# Side-chain swaps in a minibinder for a MaoC-like protein

The target was a MaoC-like domain-containing protein from Natronomonas.

Target sequence: MELKRYFDDFEIGDSGRSNGGRTVTETDIFRAVGYGAGERMHVDREHVETTEFDDLLVQNTVLIVISSALWGDVPGWDYETPVAYGRDGMRFVNPAYPGDTLHLEVEVVDKRIREKDREAGRRRGLITINEELRNQDDDLVMVNDHHSLVPFSPNFDPE

Starting binder sequence: SPYLSEEEKNAPFYKNFERKYGEAAAVHFYSFDHPDITPDAALDMAEAVFRALPGEKGKGIRKAAVNYLMMNFPKEELTPEQRERLEALKAQ

All structures and binding effects described here were predicted from computer models, not measured.

## Step 1: Positions 16 and 64

The starting binder, the first template, received two swaps: N to V at position 16 and A to E at position 64. N16 had touched target V109 and hydrogen-bonded to D145, while A64 lay against target V93.

The model expected binding to fall sharply. The binder shifted, V16 moved to target N130, and E64 reached V93, N94 and P95. Binder D33 also lost its salt bridge to target R91. Either valine's inability to replace the hydrogen bond or glutamate's bulk could have been responsible.

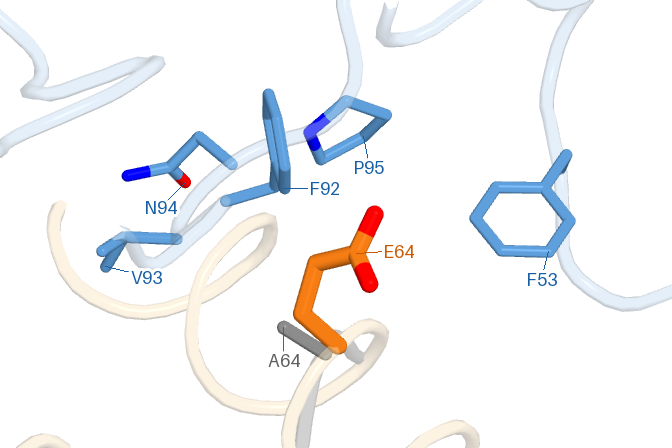
A to E at position 64 near target V93, N94 and P95, with the old side chain overlaid in gray, the new one in orange and target residues in blue. Each close-up shows one of several predicted models, with close polar atoms joined by dashes; the text follows the consensus of the predictions, so the two can differ.

## Step 2: Position 64

A64, the small helix residue against target V93, was next changed alone, from A to M.

This swap pushed predicted binding downward. Methionine added contacts with target F53, N94 and P95, but the binder shifted again, and its N16 and K20 lost hydrogen bonds. A long side chain here probably displaced the rest of the interface.

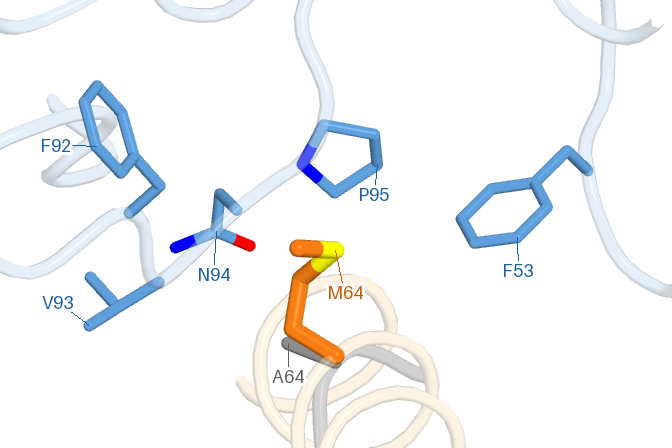
A to M at position 64, overlaid near target F53, V93, N94 and P95.

## Step 3: Position 68

The swap was Y to D at position 68, where the tyrosine had rested on target F92.

The variant was predicted to be strongly affinity-reducing. D68 formed a salt bridge with target R91 but left F92. The new charge pair apparently could not repay the loss of aromatic packing.

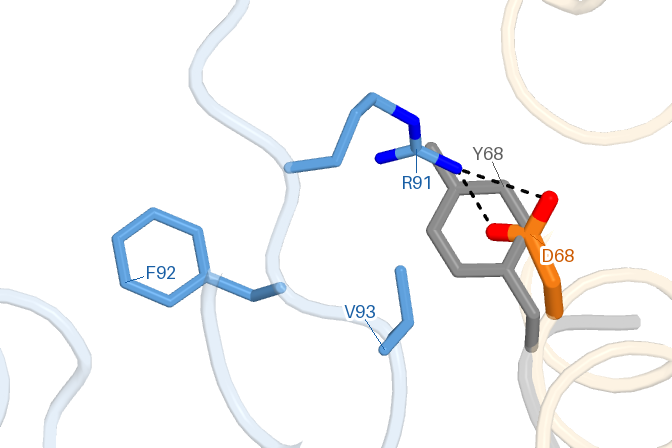
Y to D at position 68, beside target R91, F92 and V93.

## Step 4: Positions 20 and 64

This step combined K to H at position 20 with A to Y at position 64. K20 had formed salt bridges with target E107 and E132 and a hydrogen bond with N130; A64 had touched target V93.

The calculations indicated that the pair strongly disfavored complex formation. No reliable binding arrangement emerged. Histidine is shorter than lysine and mostly uncharged, and tyrosine may have crowded position 64, but their effects could not be separated.

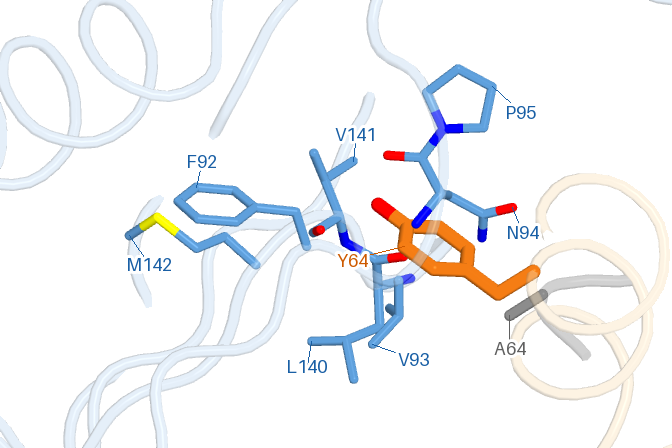
A to Y at position 64, superimposed on the template near target V93, N94 and P95.

## Step 5: Positions 13 and 90

The swaps were F to Y at position 13 and K to Q at position 90. F13 had lain across target D88, G89 and D145, and K90 had paired with target E52.

The model expected binding to fall. Y13 kept the same neighbors, whereas Q90 made no lasting contact. The missing salt bridge was a plausible cause, although tyrosine's added hydroxyl could also have mattered.

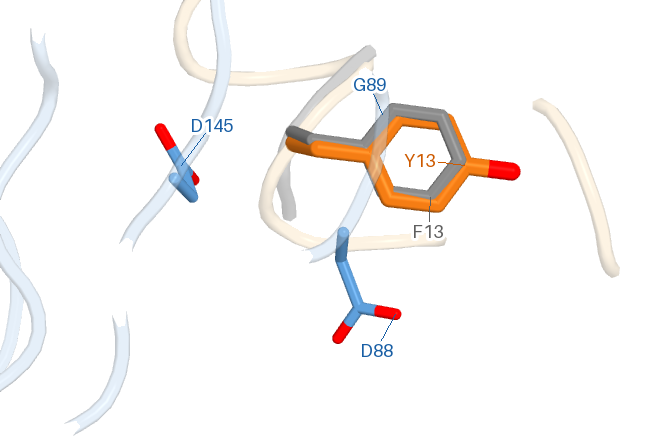
F to Y at position 13, with target D88, G89 and D145.

## Step 6: Position 34

The swap was H to D at position 34, a loop site with no persistent target contact.

It pushed predicted binding upward, and the variant became the template. D34 made no persistent contact either, so the contacts did not explain the gain.

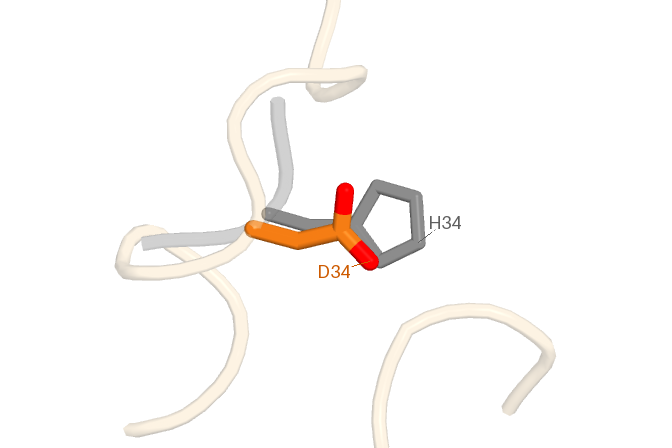
H to D at position 34, with no target residue near enough to show.

## Step 7: Positions 13 and 29

This step paired F to L at position 13 with F to W at position 29. F13 had covered target D88, G89 and D145. F29 had touched target V93 and formed a backbone hydrogen bond with R91.

The variant was predicted to be strongly affinity-reducing, and the model could not place it with confidence. Leucine may have supplied too little flat surface, or tryptophan too much bulk.

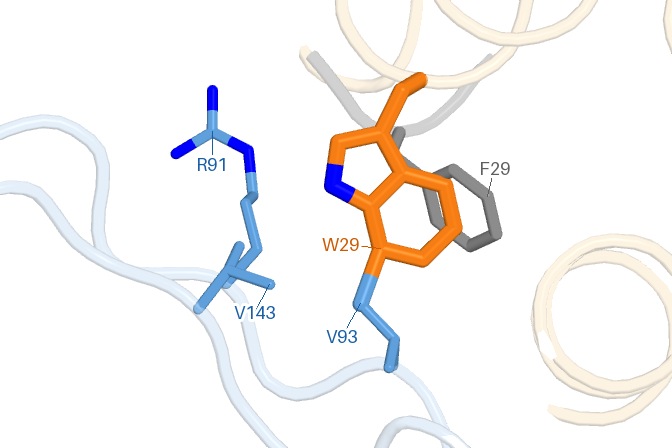
F to W at position 29, near target R91, V93 and V143.

## Step 8: Positions 17 and 71

The swaps were F to V at position 17 and M to Y at position 71. F17 had rested on target V143, and M71 on target F53, V93, N94 and P95.

The calculations indicated that these swaps strongly disfavored complex formation, leaving the binder's placement uncertain. Valine might not have reached V143, and a rigid ring might not have fitted where flexible methionine had.

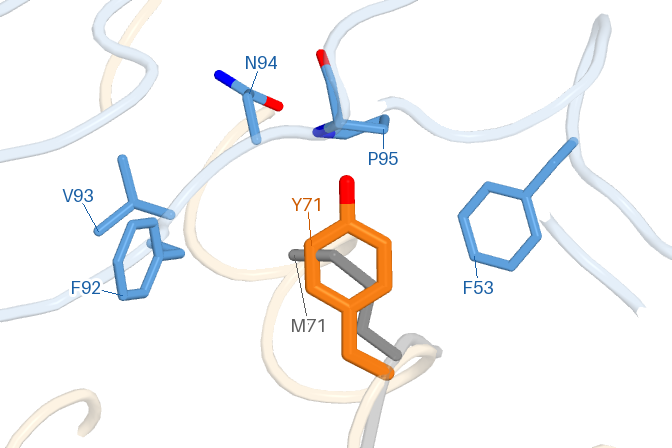
M to Y at position 71, superimposed on the template near target F53, V93, N94 and P95.

## Step 9: Positions 16 and 29

Here N to M at position 16 accompanied F to Y at position 29. N16 had contacted target V109 and D145, and F29 target R91 and V93.

The model expected binding to fall steeply. Y29 preserved both contacts, while M16 touched target E107, V109 and N130 but gave up the hydrogen bond to D145. That loss echoed step 1, though neither step isolated it.

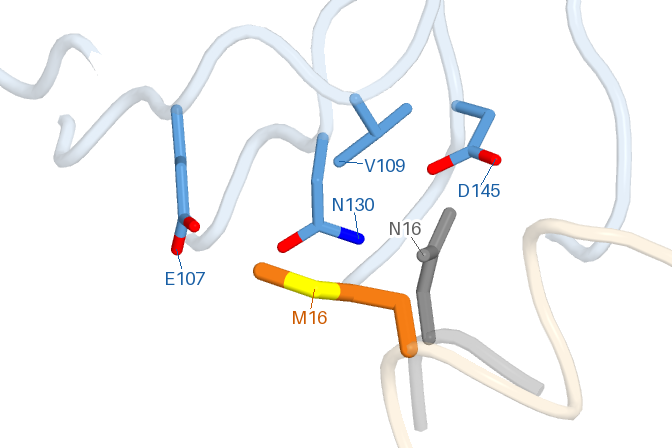
N to M at position 16, among target E107, V109, N130 and D145.

## Step 10: Positions 17 and 63

The swaps were F to N at position 17 and K to D at position 63. F17 had touched target V143, and K63 had formed a salt bridge with target D139.

Together they pushed predicted binding far downward, with no dependable model of the complex. Losing a hydrophobic ring and setting one aspartate against another were both plausible penalties.

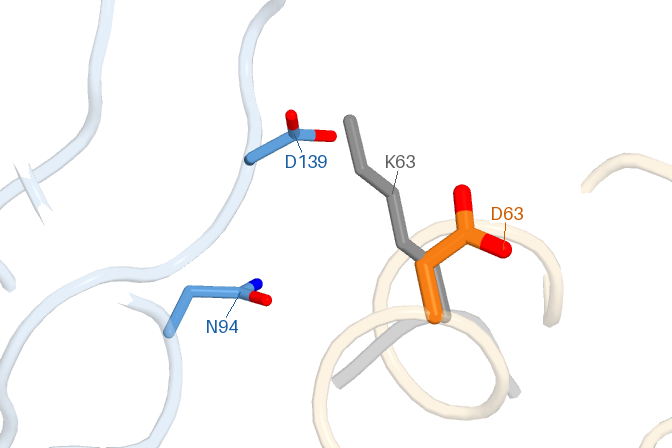
K to D at position 63, superimposed on the template near target N94 and D139.

## Step 11: Positions 33 and 60

This step combined D to G at position 33 with G to P at position 60. D33, in a loop, had paired with target R91; G60, in a helix, had only grazed target N94.

The variant was predicted to be affinity-reducing. P60 leaned against target D139, but G33 had no side chain to engage R91. The lost salt bridge or proline's strain on the helix could have contributed.

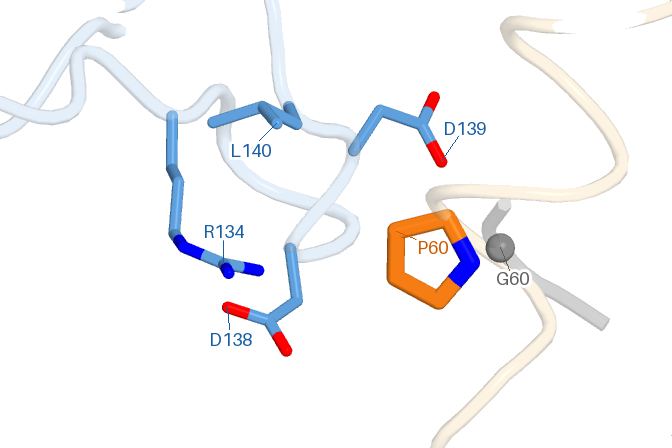
G to P at position 60, near target R134, D138, D139 and L140.

## Step 12: Positions 16 and 71

The swaps were N to H at position 16 and M to I at position 71. N16 had contacted target V109 and D145, while M71 had spanned target F53, V93, N94 and P95.

The calculations indicated that the pair strongly disfavored complex formation. H16 retained V109 but not the bond to D145, and I71 lost steady contact altogether, perhaps for lack of methionine's reach. Binder K20 also lost target E107 and N130, so the damage had several possible sources.

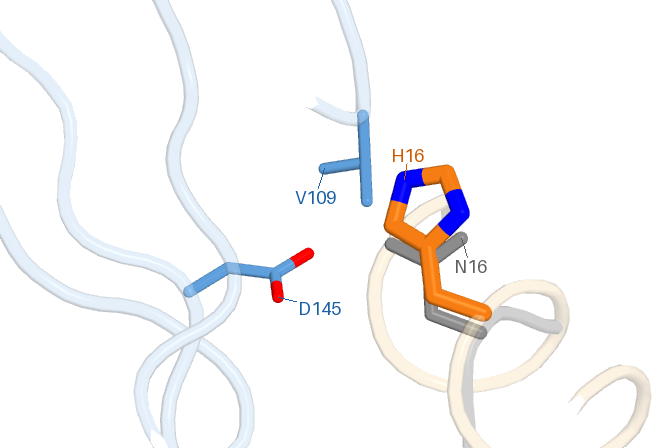
N to H at position 16, beside target V109 and D145.

## Step 13: Position 33

D to G at position 33, the partner of target R91, was now tested alone.

The model expected binding to fall. G33 made no lasting contact, suggesting that the salt bridge mattered, although glycine may also have loosened the loop. This swap could thus have accounted for the decline in step 11 without the proline.

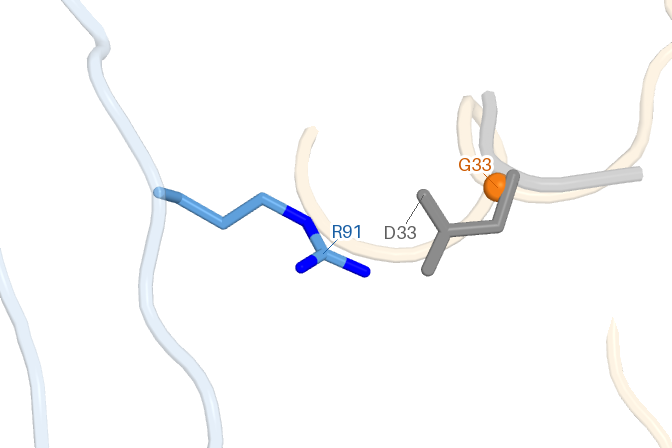
D to G at position 33, opposite target R91.

## Step 14: Positions 53 and 60

The swaps were L to N at position 53 and G to K at position 60. L53, in a loop, had made no steady target contact, and G60 had only brushed target N94.

The pair pushed predicted binding upward and was carried into the template. K60 hydrogen-bonded to the backbone of target D137, touched D138 and formed a salt bridge with D139, although binder A64 left target V93. N53 stayed out of contact. A long, positive side chain suited this acidic loop and was the likelier contributor, but it was not tested alone.

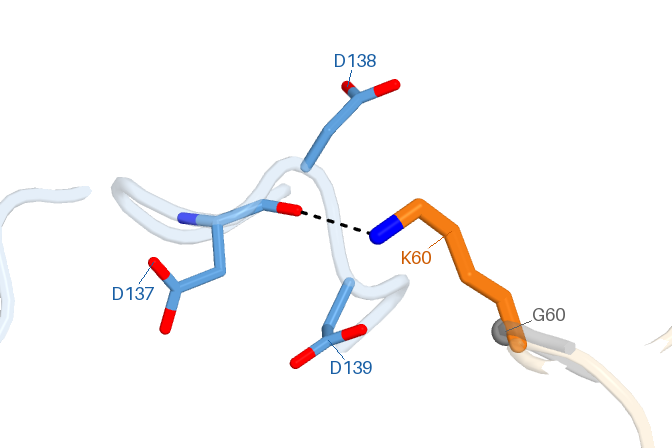
G to K at position 60, beside target D137, D138 and D139.

## Step 15: Position 20

The swap was K to P at position 20. In this template, K20 had hydrogen-bonded to target N130 and paired with E132.

The variant was predicted to be strongly affinity-reducing, and no trustworthy placement was found. Proline removed the charge and probably distorted the helix that also carried binder F13, N16, F17 and Y21.

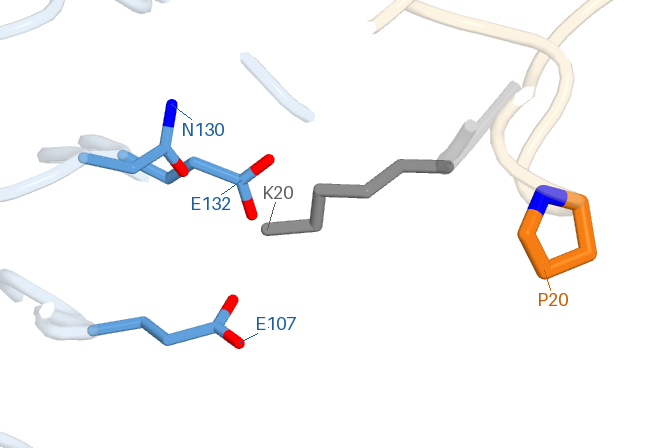
K to P at position 20, superimposed on the template near target E107, N130 and E132.

## What the predictions favored

The best design was the template from step 14, carrying H to D at position 34, L to N at position 53 and G to K at position 60. Its interface was modelled with confidence, and its predicted binding far exceeded that of the starting binder.

Final binder sequence: SPYLSEEEKNAPFYKNFERKYGEAAAVHFYSFDDPDITPDAALDMAEAVFRANPGEKGKKIRKAAVNYLMMNFPKEELTPEQRERLEALKAQ

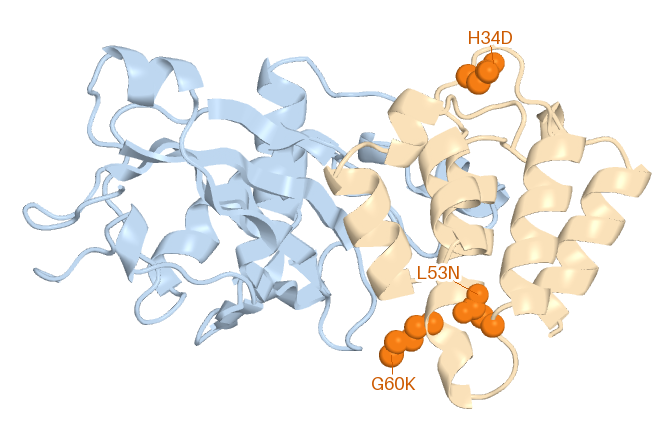
The final complex, with the target in pale blue, the binder in pale orange and the changed side chains as orange spheres.

The predictions favored complementary charges: binder K20 against target E132, binder K60 and K63 at the acidic D137–D139 loop, and binder D33 against target R91. They also favored aspartate at binder position 34, for reasons the contacts did not reveal.

Packing was best served by an aromatic ring at binder position 68, against target F92, and a small residue at position 64. Evidence from paired swaps, and therefore less certain, supported keeping binder F13, F17 and F29 on the target's strands, flexible M71 against target F53 and V93–P95, N16 as the hydrogen-bond partner of target D145, and K90.

The changes to avoid were bulk at binder position 64, proline at position 20, removal of existing salt bridges, and trading the ring at position 68 for an acidic side chain.